The target is a DUF4468 domain-containing protein from Sinomicrobium, possibly a single domain of it.

Target sequence: MKTYYVLLLMIFSMAAQAQLKPTHIFLSTGEKMVVKGKLRRDVFIYKRYDGDKRKKIGFDEIDHVDIFETKDSITRYRRIRVQDEEKPVVVQEVKTGKVNLYMASFGVRTAMPMSSAGGFGGFGIPMTYDIENYYLRREGEKKAVHLGANKLFTNNFREAASDYFKDCPPLVEKIQQKTFKKRHLKEIVRFYNTECR

Starting minibinder sequence: MSKLEKAFKALGIEPMEKNFNEFSESQRITAVREILKARGKAYKEAGLLDELEALIKFLKDNGFVDDQDVEEVLEQ

All structures and binding effects described here come from computation, and none has been measured.

The first mutant, E14K+E22W, is predicted to be neutral, so the starting binder remains the template. Binder loop position 14 hydrogen-bonds to target R109 backbone to backbone, which lysine does as well as glutamate. W22 comes to rest against target R41, but the binder's E17 loses its backbone bond to that residue. Gains and losses may cancel.

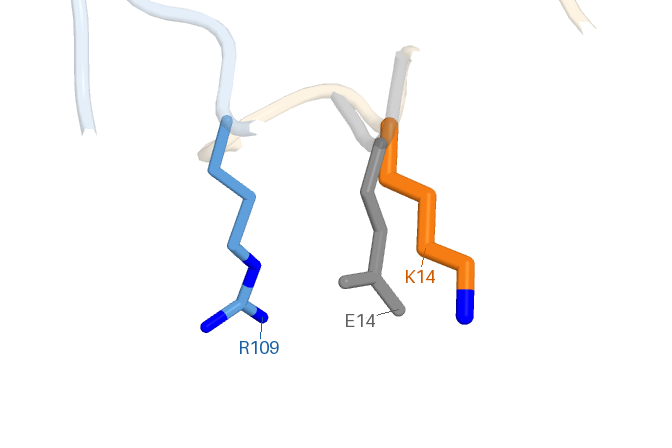
E14K is shown beside target R109, with the old side chain in gray, the new one in orange and target residues in blue. In every panel, a dashed line is a polar contact in that particular model; the text counts only contacts that most of the models share.

With S24T, the modelled interaction gets stronger, and this mutant becomes the template. The serine, in the loop just before helix 2, hydrogen-bonds to target E85. Threonine keeps the bond and also lies against E85, so its extra methyl group probably improves the fit without sacrificing the hydroxyl.

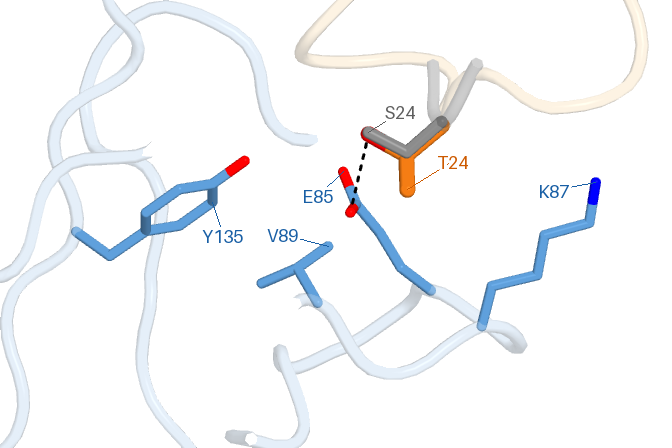
S24T is shown with target E85, K87, V89 and Y135.

K18F is predicted to be tolerated, without displacing the template. This loop position trades a salt bridge with target D42 for hydrophobic contact with target V108. The binder shifts, separating its I13 from V108 and breaking the backbone bond between its E14 and target R109, which may offset the new contact.

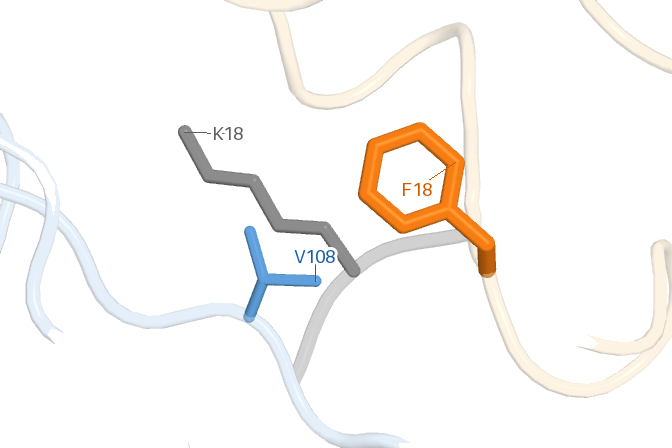
K18F is shown near target V108, with the old binder overlaid on the new pose.

A31Y is predicted to be strongly deleterious and is discarded. The alanine, in helix 2, nestles against target F106 and I131, whereas tyrosine meets target V108 instead. The binder moves, and its L11 and G12 lose their backbone bonds to target T110. The site appears too tight for an aromatic ring.

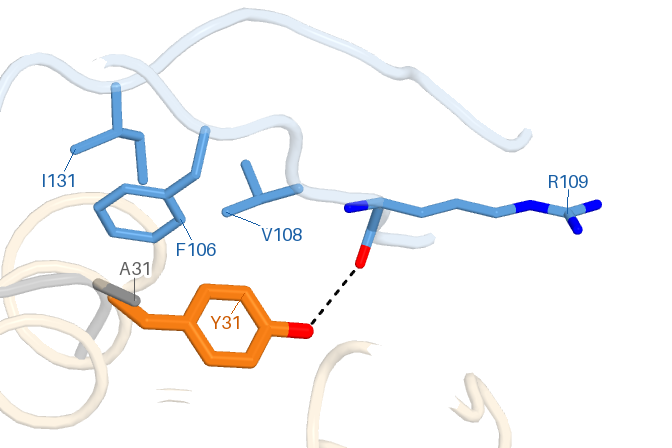
A31Y is shown among target F106, V108, R109 and I131.

For L11I, the modelled interaction gets much weaker, and the template stands. L11, in helix 1, hydrogen-bonds through its backbone to target T110, which isoleucine only grazes. Farther away, the salt bridge between binder D69 and target K182 also disappears. Branching next to the backbone may disturb the local geometry, although the contacts do not establish this.

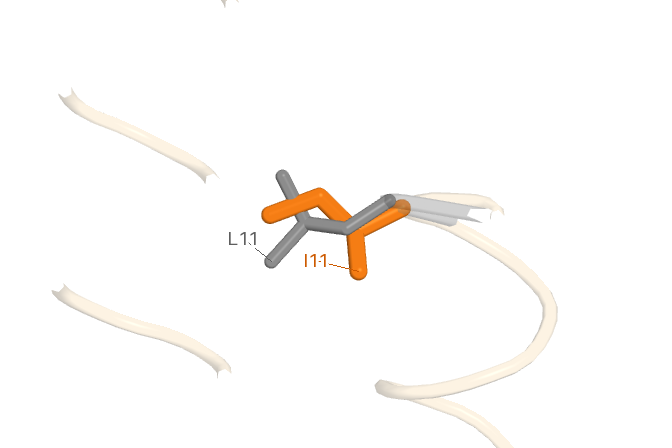
L11I is shown with no target residue near enough to be drawn.

The double mutant M16D+Q27R is predicted to be damaging and is not kept. In the loop, M16 bonds backbone to backbone with target G107 and covers G107, V108, R109 and T128; aspartate replaces all this with a salt bridge to R109. In helix 2, R27 stays against target F106 and pairs with E85, but gives up the glutamine's contacts with N133 and Y135. The binder also repositions. The new charge pairs seem poor compensation, though neither mutation can be singled out.

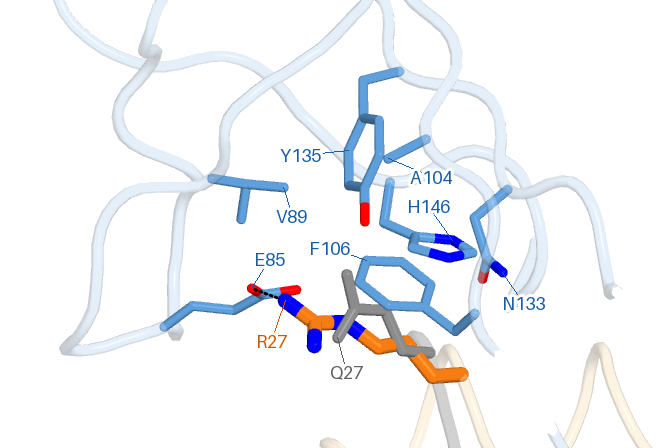
Q27R is shown with target residues including E85, F106, N133 and Y135.

R39M is predicted to be highly damaging, leaving the template unchanged. From helix 2, the arginine hydrogen-bonds to target T110 and the backbone of A111 while lying along M112. Methionine retains only the M112 contact, and the binder settles differently. A long nonpolar chain is apparently not enough where the target offers hydrogen-bond acceptors.

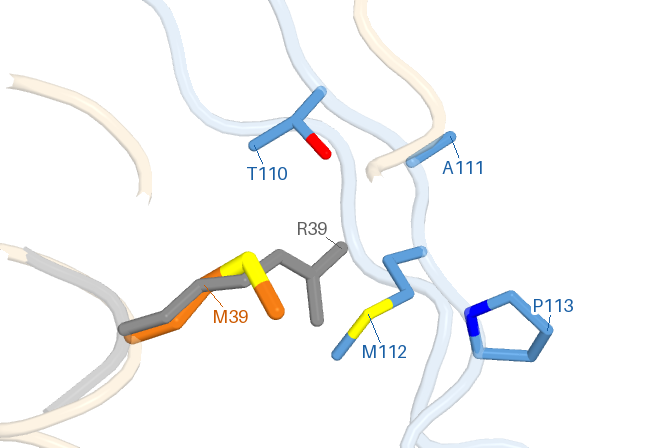
R39M is shown with target T110, A111, M112 and P113.

Q68E is predicted to be neutral and is not adopted. The glutamine, in helix 4, only brushes target F157, while glutamate forms a salt bridge with target R158 and a hydrogen bond to the K182 backbone. Acid suits these basic neighbors, but the pairing may be too exposed to water to add much.

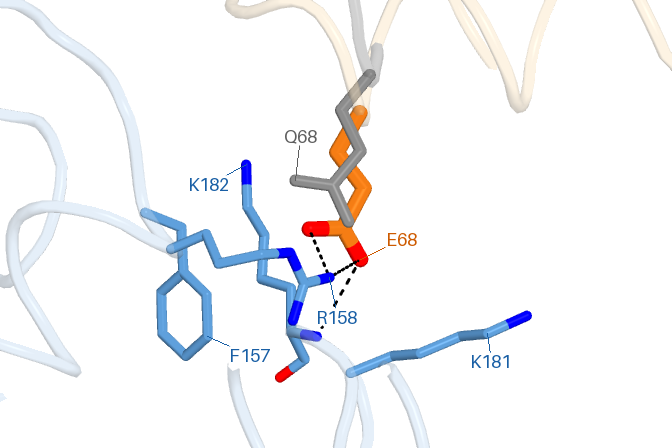
Q68E is shown with target F157, R158, K181 and K182.

With I35V, the modelled interaction is essentially unchanged, and the template stays. The isoleucine in helix 2 touches target V108, T110, Y129 and I131, of which the shorter valine reaches only T110. The contacts do not explain why this loss costs so little.

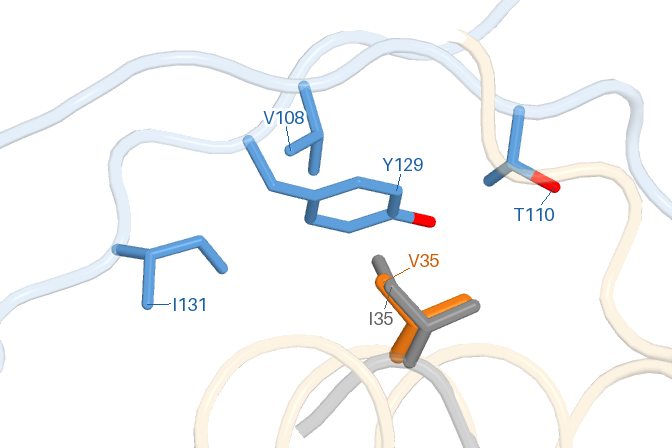
I35V is shown with target V108, T110, Y129 and I131.

P15L is predicted to be tolerated but is not carried forward. The loop proline skims target G107 and V108, and leucine makes no lasting contact with the target. This side chain seems to contribute little to the interface.

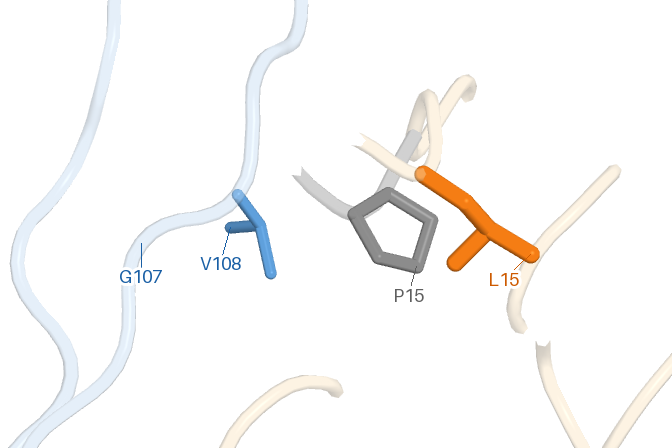
P15L is shown near target G107 and V108.

R39F is predicted to be deleterious, so the template keeps its arginine. Phenylalanine lies against target T110 and M112 but, like methionine, cannot reproduce the hydrogen bonds to T110 and A111. The ring's contact with T110 may be why it suffers less than methionine does.

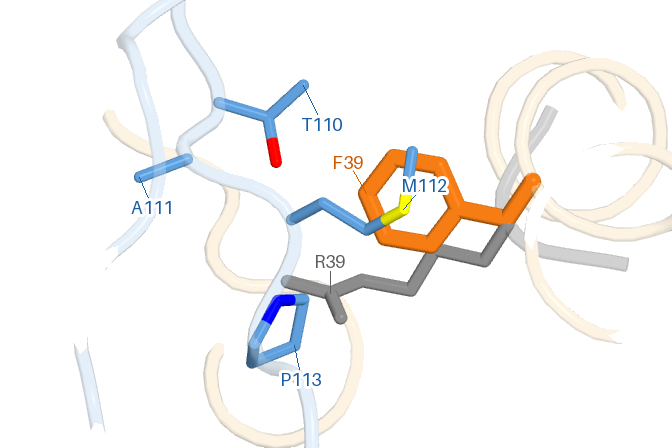
R39F is shown with target T110, A111, M112 and P113.

R39K is predicted to be beneficial and becomes the template. Lysine preserves the hydrogen bonds to target T110 and the A111 backbone, stays against M112, and adds close contact with T110. Taken with the nonpolar variants, this suggests that the site needs a hydrogen-bond donor and accommodates an amine better than the broader guanidinium group.

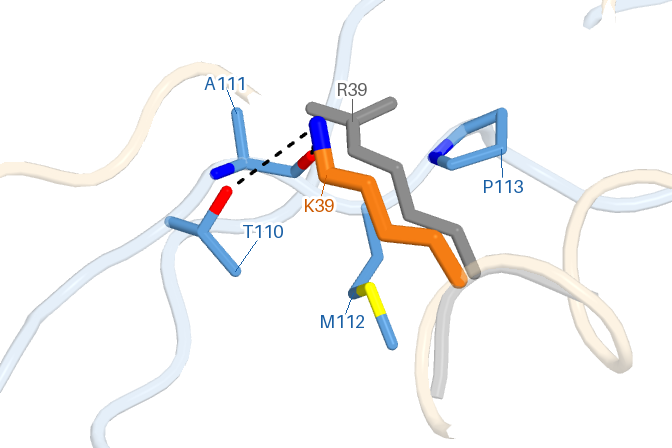
R39K is shown with target T110, A111, M112 and P113.

Under T24R, the modelled interaction gets markedly weaker, and threonine is retained. Arginine replaces the hydrogen bond to target E85 with a salt bridge and extends to target K87, P88 and V89. However, binder N21 and S26 lose their backbone bonds to K87 and E85, respectively. A small hydroxyl side chain probably lets this stretch sit close to the target, whereas a long one pries it away.

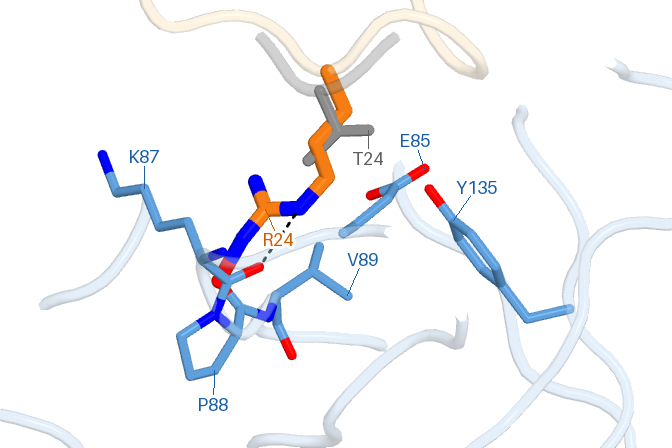
T24R is shown with target E85, K87, P88, V89 and Y135.

I13W is predicted to be severely damaging and is dropped. Both residues contact target V108 from the loop, and the only loss is between binder I35 and target Y129. The bulky indole may crowd its surroundings, but the contacts do not account for so large an effect.

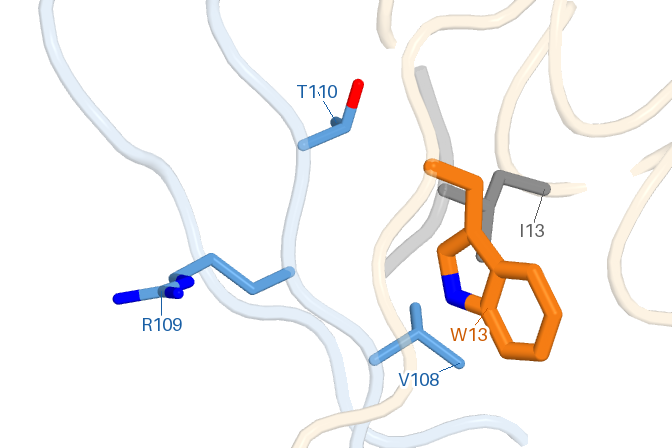
I13W is shown with target V108, R109 and T110.

E14D is predicted to be neutral, and the template is unaltered. Aspartate keeps the backbone bond and side-chain contact with target R109 and adds a salt bridge to it. Meanwhile, binder M16 loses its backbone bond to target G107, possibly cancelling the gain.

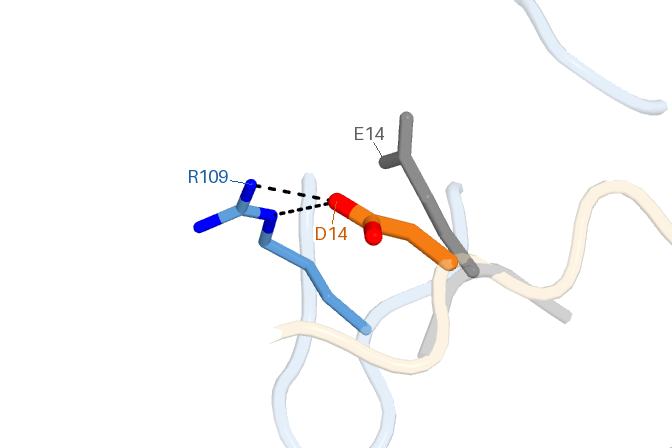
E14D is shown beside target R109.

On its own, M16D is predicted to be strongly deleterious and is rejected. Aspartate makes no persistent target contact, forfeiting the backbone bond to G107 and the methionine's coverage of G107, V108, R109 and T128. A short, charged side chain seems ill suited to lying along this strand. The mutation may therefore have contributed to the earlier decline with M16D+Q27R, although the template differed.

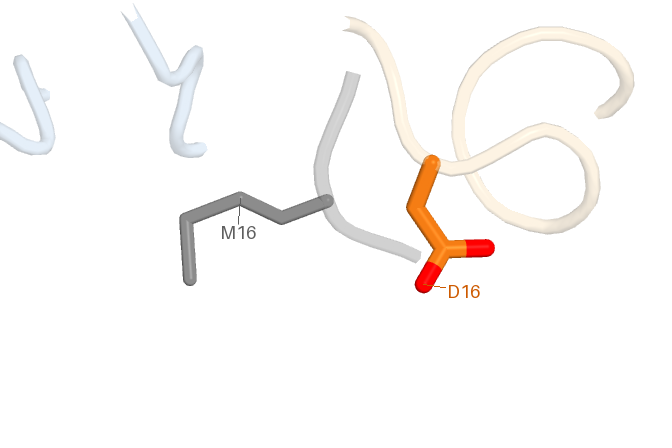
M16D is shown with the old binder overlaid on the new pose and no target residue within drawing range.

M16L+L48Q is predicted to be advantageous and becomes the template. Leucine maintains the backbone bond to target G107 and the contacts with G107, V108 and R109, losing only T128. Loop position 48 is at the fringe of target P113 before and after, and binder E34 gains a salt bridge with target K182. Leucine fits the apparent preference for a hydrophobic residue at 16, but the gain cannot be assigned to either mutation alone.

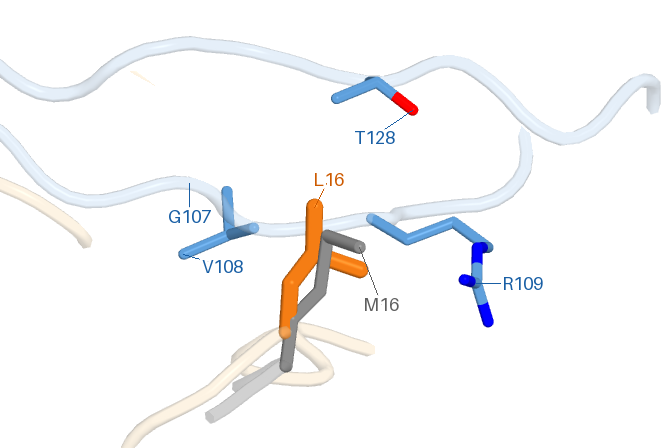
M16L is shown with target G107, V108, R109 and T128.

With E14K+E45I, the modelled interaction gets weaker, and the template is kept. E14 in this template has both a backbone bond and a salt bridge to target R109, whereas K14 bonds to the backbone of target A111. As the binder slides, its I13 leaves V108 and its L16 leaves G107. In helix 2, I45 loses the glutamate's faint contact with target S115. Repulsion between K14 and R109 is plausible, but E14K was tolerated alongside E22W, so the cause remains uncertain.

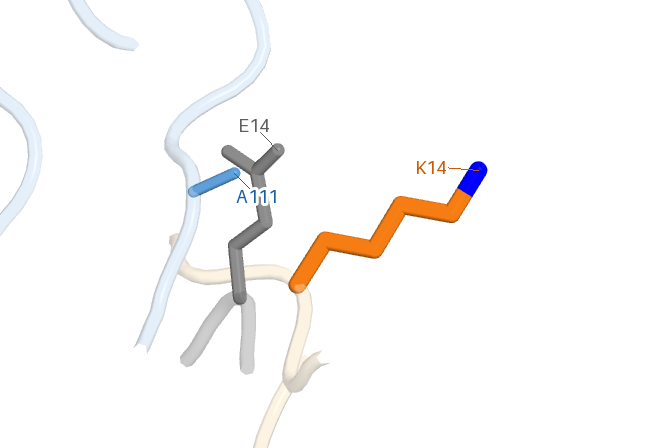
E14K is shown near target A111, with the old binder overlaid on the new pose.

The best design carries M16L+S24T+R39K+L48Q. It is predicted to bind far better than the starting binder, and its interface is modelled with confidence.

Final minibinder sequence: MSKLEKAFKALGIEPLEKNFNEFTESQRITAVREILKAKGKAYKEAGQLDELEALIKFLKDNGFVDDQDVEEVLEQ

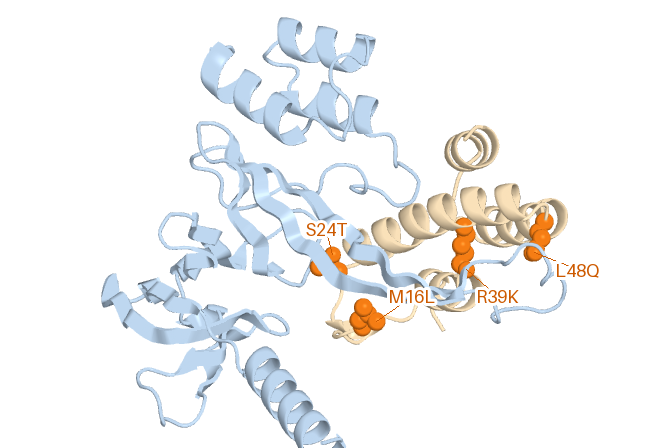
The final complex is shown with the target in pale blue, the binder in pale orange and the side chains that differ from the start as orange spheres.

Against this target, the predictions favor a binder whose residues 11 to 16 follow the target strand from G107 to T110 through backbone hydrogen bonds. That stretch does best with leucine at 11, isoleucine rather than tryptophan at 13, and leucine or methionine at 16. Helix 2 carries much of the remaining interface. Q27 and T30 supply hydrogen bonds to target Y135 and N133, a small residue at 31 fits against F106 and I131, and either isoleucine or valine serves at 35. Position 39 favors a hydrogen-bond donor, preferably lysine, for target T110 and A111, while loop position 24 favors a small hydroxyl residue, preferably threonine, for target E85.

The changes to avoid, according to the predictions, are bulky residues at 13, 24 and 31, isoleucine at 11, aspartate at 16 and nonpolar side chains at 39. Positions 15, 18 and 68 tolerate the substitutions tried. No mutant that forms a new salt bridge at a mutated position is predicted to be beneficial, so close fit and intact hydrogen bonds appear to matter more than added charge pairs.